Target, 60S ribosomal protein L22 from Candidatus Bathyarchaeota: MEITVDASELKDEGKEVIQGLADFMKEKTRAEVTNESNKVKVKGETITVTKKYLRVLVKKYLHKAELKEYYRVISGDEDTLKIKERKIEED

Starting minibinder, 86 residues: SDEIERLKFRLMNLRKAVALGKQDISPEEKARWRKRQVFELKMSMGDKRAKNYSMAQLVSALERYIAILEIRLARLEREEAARENQ

Predicted complex (target, then binder):
Amino acid sequence: MEITVDASELKDEGKEVIQGLADFMKEKTRAEVTNESNKVKVKGETITVTKKYLRVLVKKYLHKAELKEYYRVISGDEDTLKIKERKIEED
Amino acid sequence: SDEIERLKFRLMNLRKAVALGKQDISPEEKARWRKRQVFELKMSMGDKRAKNYSMAQLVSALERYIAILEIRLARLEREEAARENQ
């Protein structure tokens, strides 16, 4: 099972932020994790590598990295999660 | 601790914001940068007047916020060290 976390919108936060997400997901899943072109791919056993579990992990990382106020996680196409920048409303 | 780790991330993010605000960036980047920092100062510091700040005033406000958080971090790290020595 392979699930892609599209972190393209985190690009402006820096490469180290996206690599930190990849490292965090590798630590928690113990799966094969790659980070290429701002996409974090998690490949492993289907019982572990699920959209539901990976969504939780991405949310935990955003909280840890103090980015939860600026980004949210949405479901993408099949086997894809996306990190999306929150809209900032002006008064 | 988790609080200390999160505070270190917040400081890292704010320091990057200050560094970027001091650079000669494009008008488009400047507009995106301003929107985020106005939001941050309103949310974190209750600074409702940040929307009217110049770039220099925004940078100065962020630097004051960083200074506050550095004092908090130093206190938290000292408290953690004291517990570990017991």
């Amino acid at each position: 099972m392979e699930i892609t976390v599209d972190a393209s919108e985190l690009k402006d936060e820096g490469k180290e932020v996206i690599q930190g997400l990849a490292d965090f997901m590798k630590e928690k899943t113990r799966a094969e994790v790659t980070n290429e072109s701002n996409k974090v791919k998690v490949k492993g056993e289907t019982i572990t590598v699920t959209k539901k579990y990976l969504r939780v992990l991405v949310k935990k990382y955003l909280h840890k990295a103090e980015l939860k106020e600026y980004y949210r996680v949405i479901s993408g196409d099949e086997d894809t999660l996306k990190i999306k920048e929150r809209k900032i409303e002006e008064d | 601790s988790d609080e200390i780790e999160r505070l270190k991330f917040r400081l890292m993010n704010l320091r990057k914001a200050v560094a970027l605000g001091k650079q000669d960036i494009s008008p488009e980047e400047k507009a995106r940068w301003r929107k985020r920092q106005v939001f941050e100062l309103k949310m974190s510091m209750g600074d409702k007047r940040a929307k009217n700040y110049s770039m220099a005033q925004l940078v100065s406000a962020l630097e004051r916020y960083i200074a506050i958080l550095e004092i908090r971090l130093a206190r938290l790290e000292r408290e953690e060290a004291a517990r570990e020595n017991q």

The site on the target was rich in acidic side chains, including Asp12, Glu13, Glu16, Glu66, Glu69, Glu85 and Glu90. Among them lay Lys64 and the nonpolar or aromatic Ala65, Leu67, Tyr70 and Ile88. The binder's first helix faced mainly target residues 63 to 66, and its second reached Tyr70 and both ends of the target chain.

All structures and binding outcomes here came from computer prediction, and none was measured in the lab. Each variant carried one substitution in the binder and was compared with the baseline, the best design up to that point.

## Variant 1: position 43

Changing methionine 43 to lysine left the ranking essentially unchanged. On the second helix, methionine had only grazed target Glu69, whereas lysine lay against it and formed a salt bridge. Meanwhile, binder Phe9 lost its contact with target Glu66, which may have offset the new charge pair. Methionine was kept.

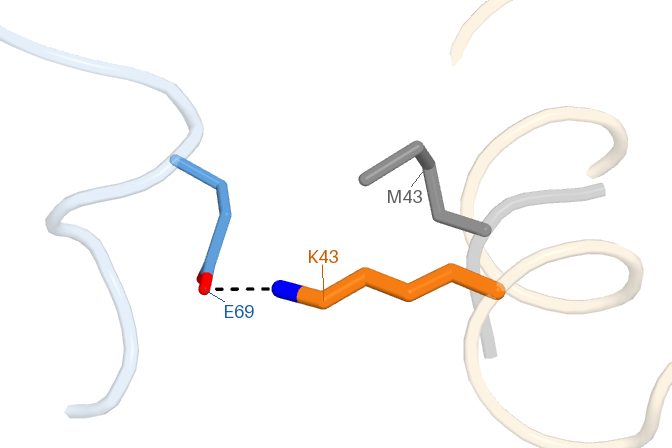
Methionine 43 to lysine beside target Glu69, with the old side chain gray, the new one orange and target residues blue. Only one of the repeated predictions is pictured each time, with dashes for its possible hydrogen bonds; only those that persist from model to model count as bonds in the text.

## Variant 2: position 10

The substitution of arginine 10 to lysine was predicted to impair binding severely. Arginine, on the first helix, had rested against target Glu66 and formed a salt bridge with it. With lysine, the model could not place the binder reliably. Positive charge alone was apparently insufficient in this sequence, and the baseline stood.

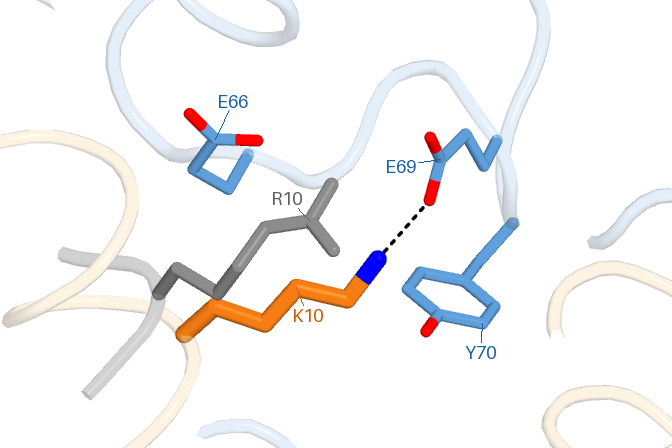
Arginine 10 to lysine, with target Glu66, Glu69 and Tyr70.

## Variant 3: position 36

With arginine 36 to isoleucine, the design ranked far worse. This second-helix arginine had done two jobs, pairing with target Glu13 and packing against target Tyr70. The variant had no dependable docked structure, perhaps because a short, branched, uncharged side chain could not serve both partners. It was dropped.

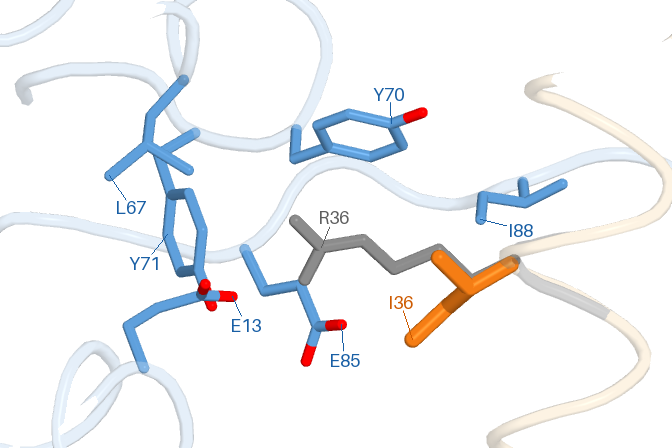
Arginine 36 to isoleucine, overlaid on the earlier design's pose, with target residues including Glu13 and Tyr70.

## Variant 4: position 32

Changing arginine 32 to lysine was predicted to improve binding. From the second helix, arginine had formed a salt bridge with target Asp12; lysine formed one with target Glu85 instead. The shorter side chain may have placed its charge more comfortably among these acids. This variant became the baseline.

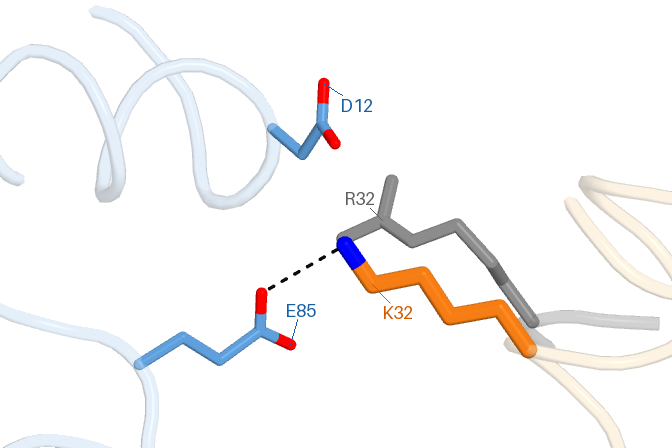
Arginine 32 to lysine, with target Asp12 and Glu85.

## Variant 5: position 40

The variant carrying glutamate 40 to phenylalanine ranked far worse and was set aside. Glutamate, on the second helix, had hydrogen-bonded to target Tyr70. A phenyl ring cannot accept that bond as a carboxylate does, which may explain why no reliable complex emerged.

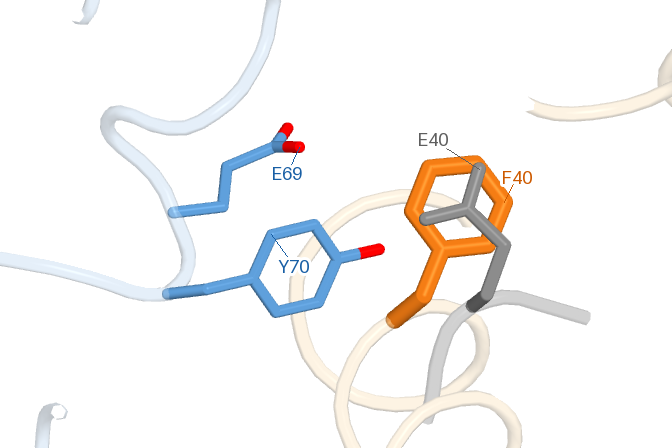
Glutamate 40 to phenylalanine, with target Glu69 and Tyr70.

## Variant 6: position 7

Predicted binding was greatly impaired by leucine 7 to isoleucine. This first-helix leucine had made no consistent contact with the target, so the contacts did not explain why the docking became uncertain. Isoleucine branches nearer the backbone and might have disturbed the binder's own helix packing. Leucine stayed.

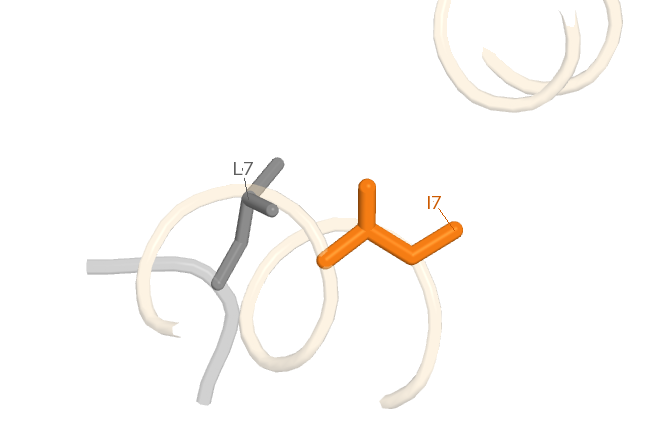
Leucine 7 to isoleucine, with no target residue near enough to be drawn.

## Variant 7: position 36

Changing arginine 36 to methionine ranked the design far below the baseline. Arginine had paired with target Glu13 while lying against target Tyr70 and Ile88. Methionine is long and flexible, yet like isoleucine it gave no trustworthy placement. The shared loss of positive charge was a likely cause, and arginine was retained.

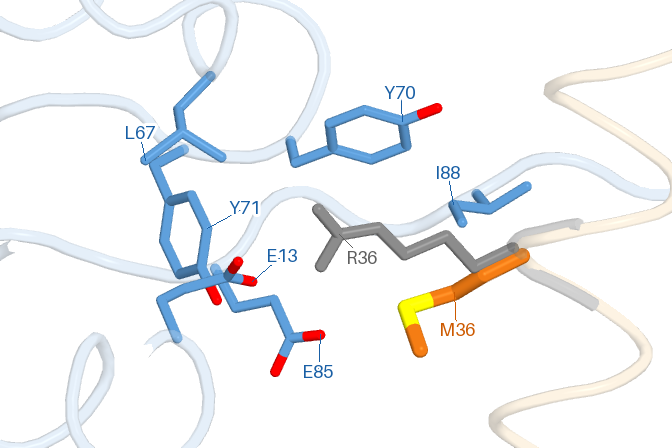
Arginine 36 to methionine, overlaid on the earlier design's pose, with target residues including Glu13, Tyr70 and Ile88.

## Variant 8: position 9

Phenylalanine 9 to glutamate was predicted to impair binding greatly. The ring, on the first helix, had covered target Lys64, Ala65 and Glu66. Glutamate removed that broad nonpolar surface and brought a negative charge near target Glu66. Either effect could have left the binding mode unresolved, and the substitution was discarded.

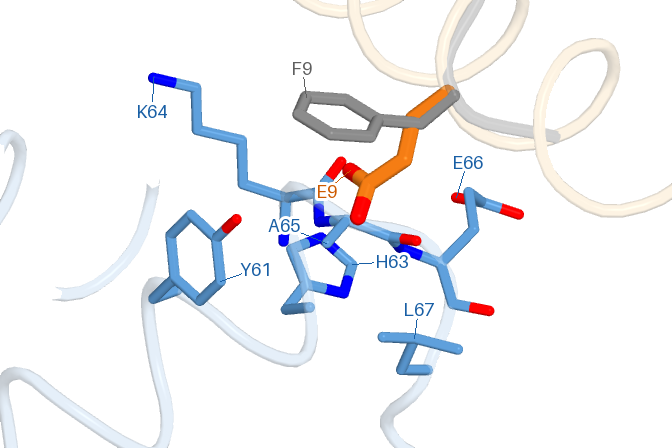
Phenylalanine 9 to glutamate, overlaid on the earlier design's pose, with target residues including Lys64, Ala65 and Glu66.

## Variant 9: position 40

A far worse ranking followed glutamate 40 to valine, and the model found no convincing arrangement of the chains. Like phenylalanine, valine could not supply the hydrogen bond to target Tyr70. Similar results from a large and a small nonpolar residue suggested that polarity mattered more than size here. Glutamate remained.

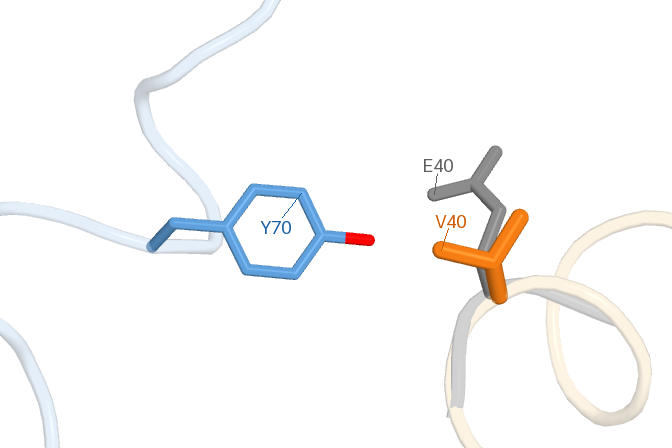
Glutamate 40 to valine, overlaid on the earlier design's pose, with target Tyr70.

## Variant 10: position 10

With arginine 10 to glutamine, predicted binding was sharply impaired. Glutamine is polar but neutral, so it could not reproduce arginine's salt bridge with target Glu66, and the binder's position became uncertain. Lost charge may have contributed, although the earlier lysine result showed that charge was not the only consideration. The baseline was unchanged.

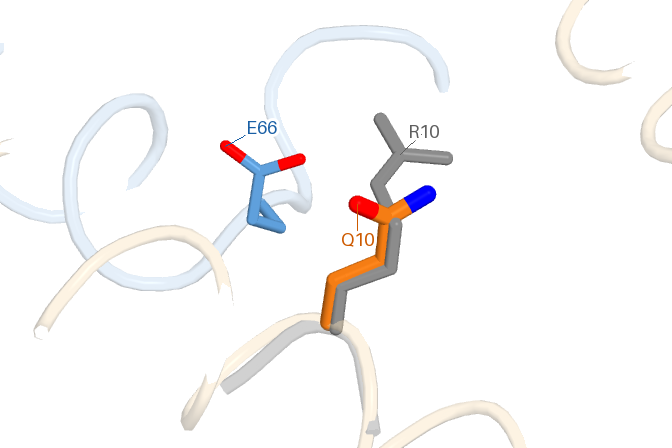
Arginine 10 to glutamine, overlaid on the earlier design's pose, with target Glu66.

## Variant 11: position 35

The substitution of lysine 35 to glutamate ranked far worse. On the second helix, lysine had packed against target Ile88 and Glu90 and formed a salt bridge with the latter. Reversing the charge probably turned attraction into repulsion. No reliable docking was obtained, and lysine was kept.

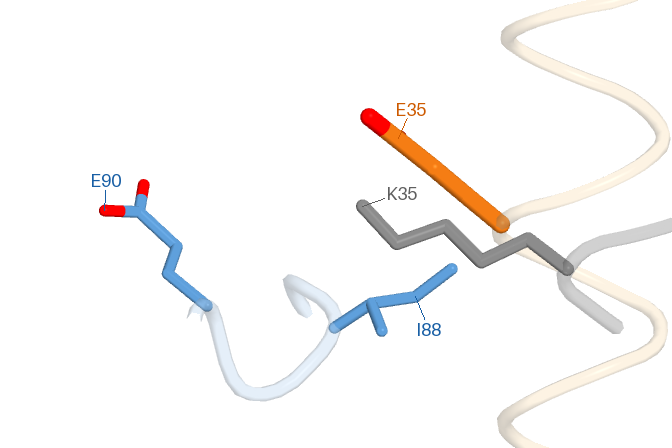
Lysine 35 to glutamate, with target Ile88 and Glu90.

## Variant 12: position 5

Changing glutamate 5 to arginine was predicted to impair binding heavily. Near the start of the first helix, glutamate had formed a salt bridge with target Lys64. Arginine would put like charges together, a plausible reason why the complex could not be modelled with confidence. Even on an acidic target, the local partner seemed to decide which charge suited. The variant was dropped.

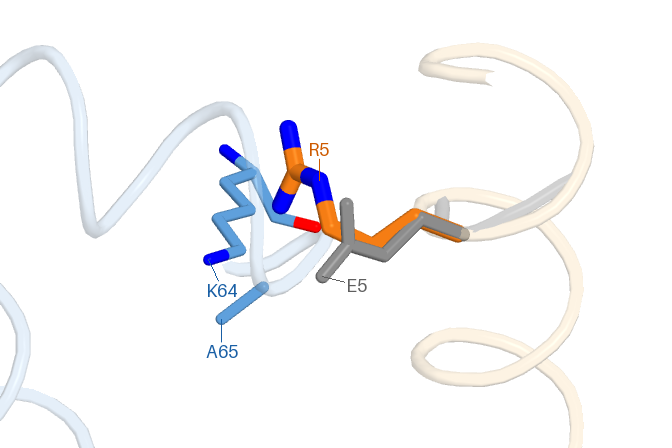
Glutamate 5 to arginine, overlaid on the earlier design's pose, with target Lys64 and Ala65.

## Variant 13: position 10

Arginine 10 to lysine, now made in a binder carrying Lys32, ranked better. Lysine kept the packing against target Glu66 but showed no salt bridge in this model, so the contacts did not explain the gain.

The same substitution had ranked far worse alongside binder Arg32, the only other difference between the two variants. Its predicted effect thus appeared to depend on the rest of the sequence. The design with Lys10 and Lys32 became the baseline.

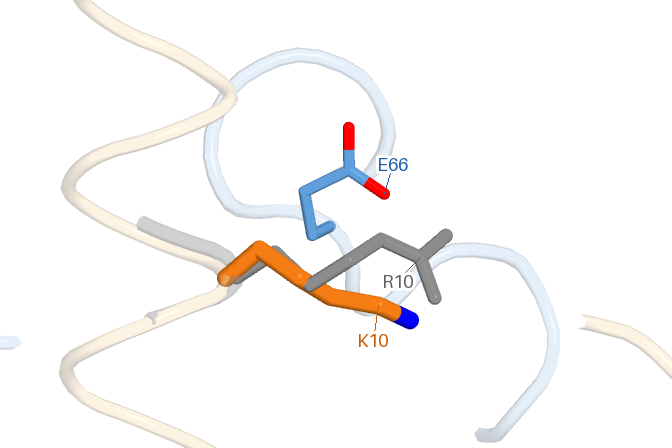
Arginine 10 to lysine, with target Glu66.

## Variant 14: position 12

Methionine 12 to phenylalanine gave a far worse ranking. This first-helix methionine had only brushed target Glu16 and Val17, and the variant could not be docked with any certainty. A rigid ring may have been too bulky where a flexible chain had fitted, so light contact did not necessarily mean spare room. Methionine stayed.

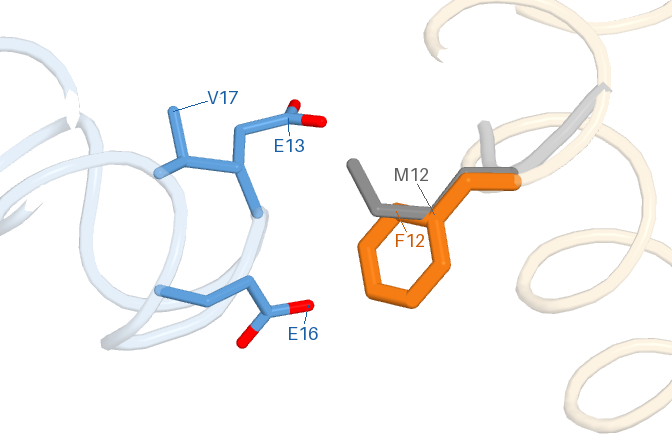
Methionine 12 to phenylalanine, with target Glu13, Glu16 and Val17.

## Variant 15: position 13

The change of asparagine 13 to histidine was predicted to improve binding greatly. Asparagine, on the first helix, had hydrogen-bonded to the backbone of target Ala65. Histidine preserved that bond and also packed against target Leu67, while binder Phe9 regained contact with target Glu66. The imidazole ring probably suited this spot because it combines a hydrogen-bonding nitrogen with a flat packing surface. His13 joined the baseline.

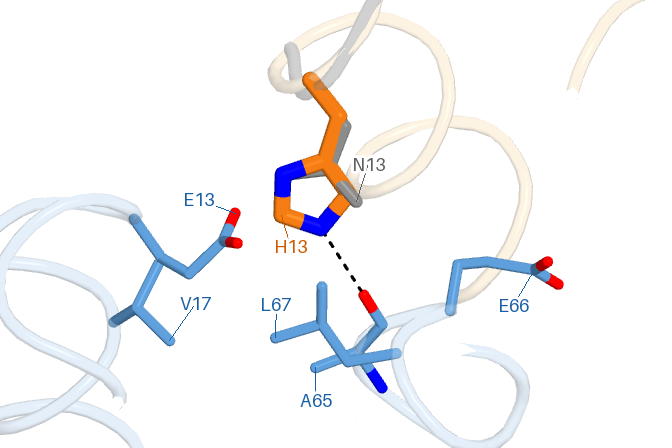
Asparagine 13 to histidine, with target residues including Ala65, Glu66 and Leu67.

## Variant 16: position 36

With arginine 36 to tyrosine, the design ranked far worse and lacked a credible docked structure. Tyrosine might in principle have packed against target Tyr70, but it could not replace the salt bridge to target Glu13. Branched, flexible and aromatic replacements had now fared alike, supporting the inference that arginine's charge and reach mattered. Arginine was retained.

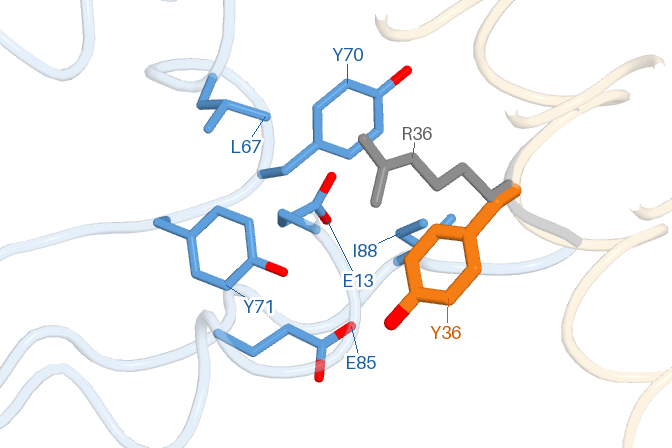
Arginine 36 to tyrosine, overlaid on the earlier design's pose, with target residues including Glu13 and Tyr70.

## Variant 17: position 9

Phenylalanine 9 to valine was predicted to impair binding severely. Valine still touched target Ala65 and Glu66 but no longer reached target Lys64. Binder Lys10 also lost the salt bridge to target Glu66 that it had in the current baseline. Together with the glutamate result, this suggested that the ring's breadth mattered and that nonpolar character alone was insufficient. Phenylalanine was kept.

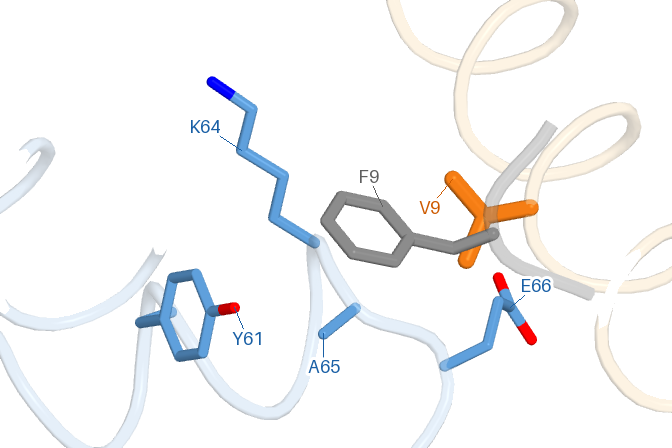
Phenylalanine 9 to valine, with target Tyr61, Lys64, Ala65 and Glu66.

## The final design and the target's preferences

The best design came from variant 15 and combined arginine 32 to lysine, arginine 10 to lysine and asparagine 13 to histidine. It ranked far better than the start, and its interface was predicted with confidence.

Final sequence: SDEIERLKFKLMHLRKAVALGKQDISPEEKAKWRKRQVFELKMSMGDKRAKNYSMAQLVSALERYIAILEIRLARLEREEAARENQ

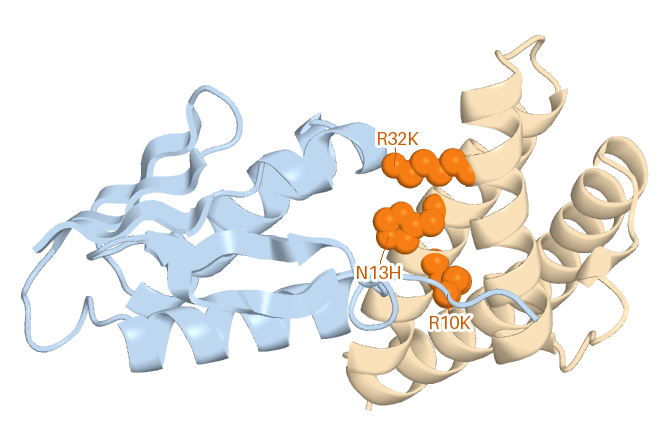
The whole final complex, with the target pale blue, the binder pale orange and the side chains that differ from the start as orange spheres.

On the binder's first helix, the predictions favored a broad aromatic ring at position 9 over target Lys64, Ala65 and Glu66, and histidine at 13 to bond with the Ala65 backbone while packing on Leu67. Glutamate was preferred to arginine at 5, facing target Lys64. Position 10 suited a basic residue beside target Glu66, with lysine preferred only once binder Lys32 was present.

On the second helix, they favored lysine at 32, which bridged both target Asp12 and Glu85 in the final model, and lysine at 35 against target Ile88 and Glu90. Position 36 called for arginine to span target Glu13 and Tyr70, and position 40 for a hydrogen-bond partner to that tyrosine, such as glutamate. Binder Arg6, Lys16 and Phe39 also carried the interface, meeting target Glu66, Glu16 and Tyr70 respectively, but were never varied.

The predictions argued against reversing charge at binder positions 5 or 35, removing it at 10 or 36, making 40 nonpolar, or giving up the ring at 9. They also disfavored phenylalanine at 12 and isoleucine at 7, despite little or no target contact there. Overall, they favored charges matched to their local partners, with added packing that preserved the existing hydrogen bonds.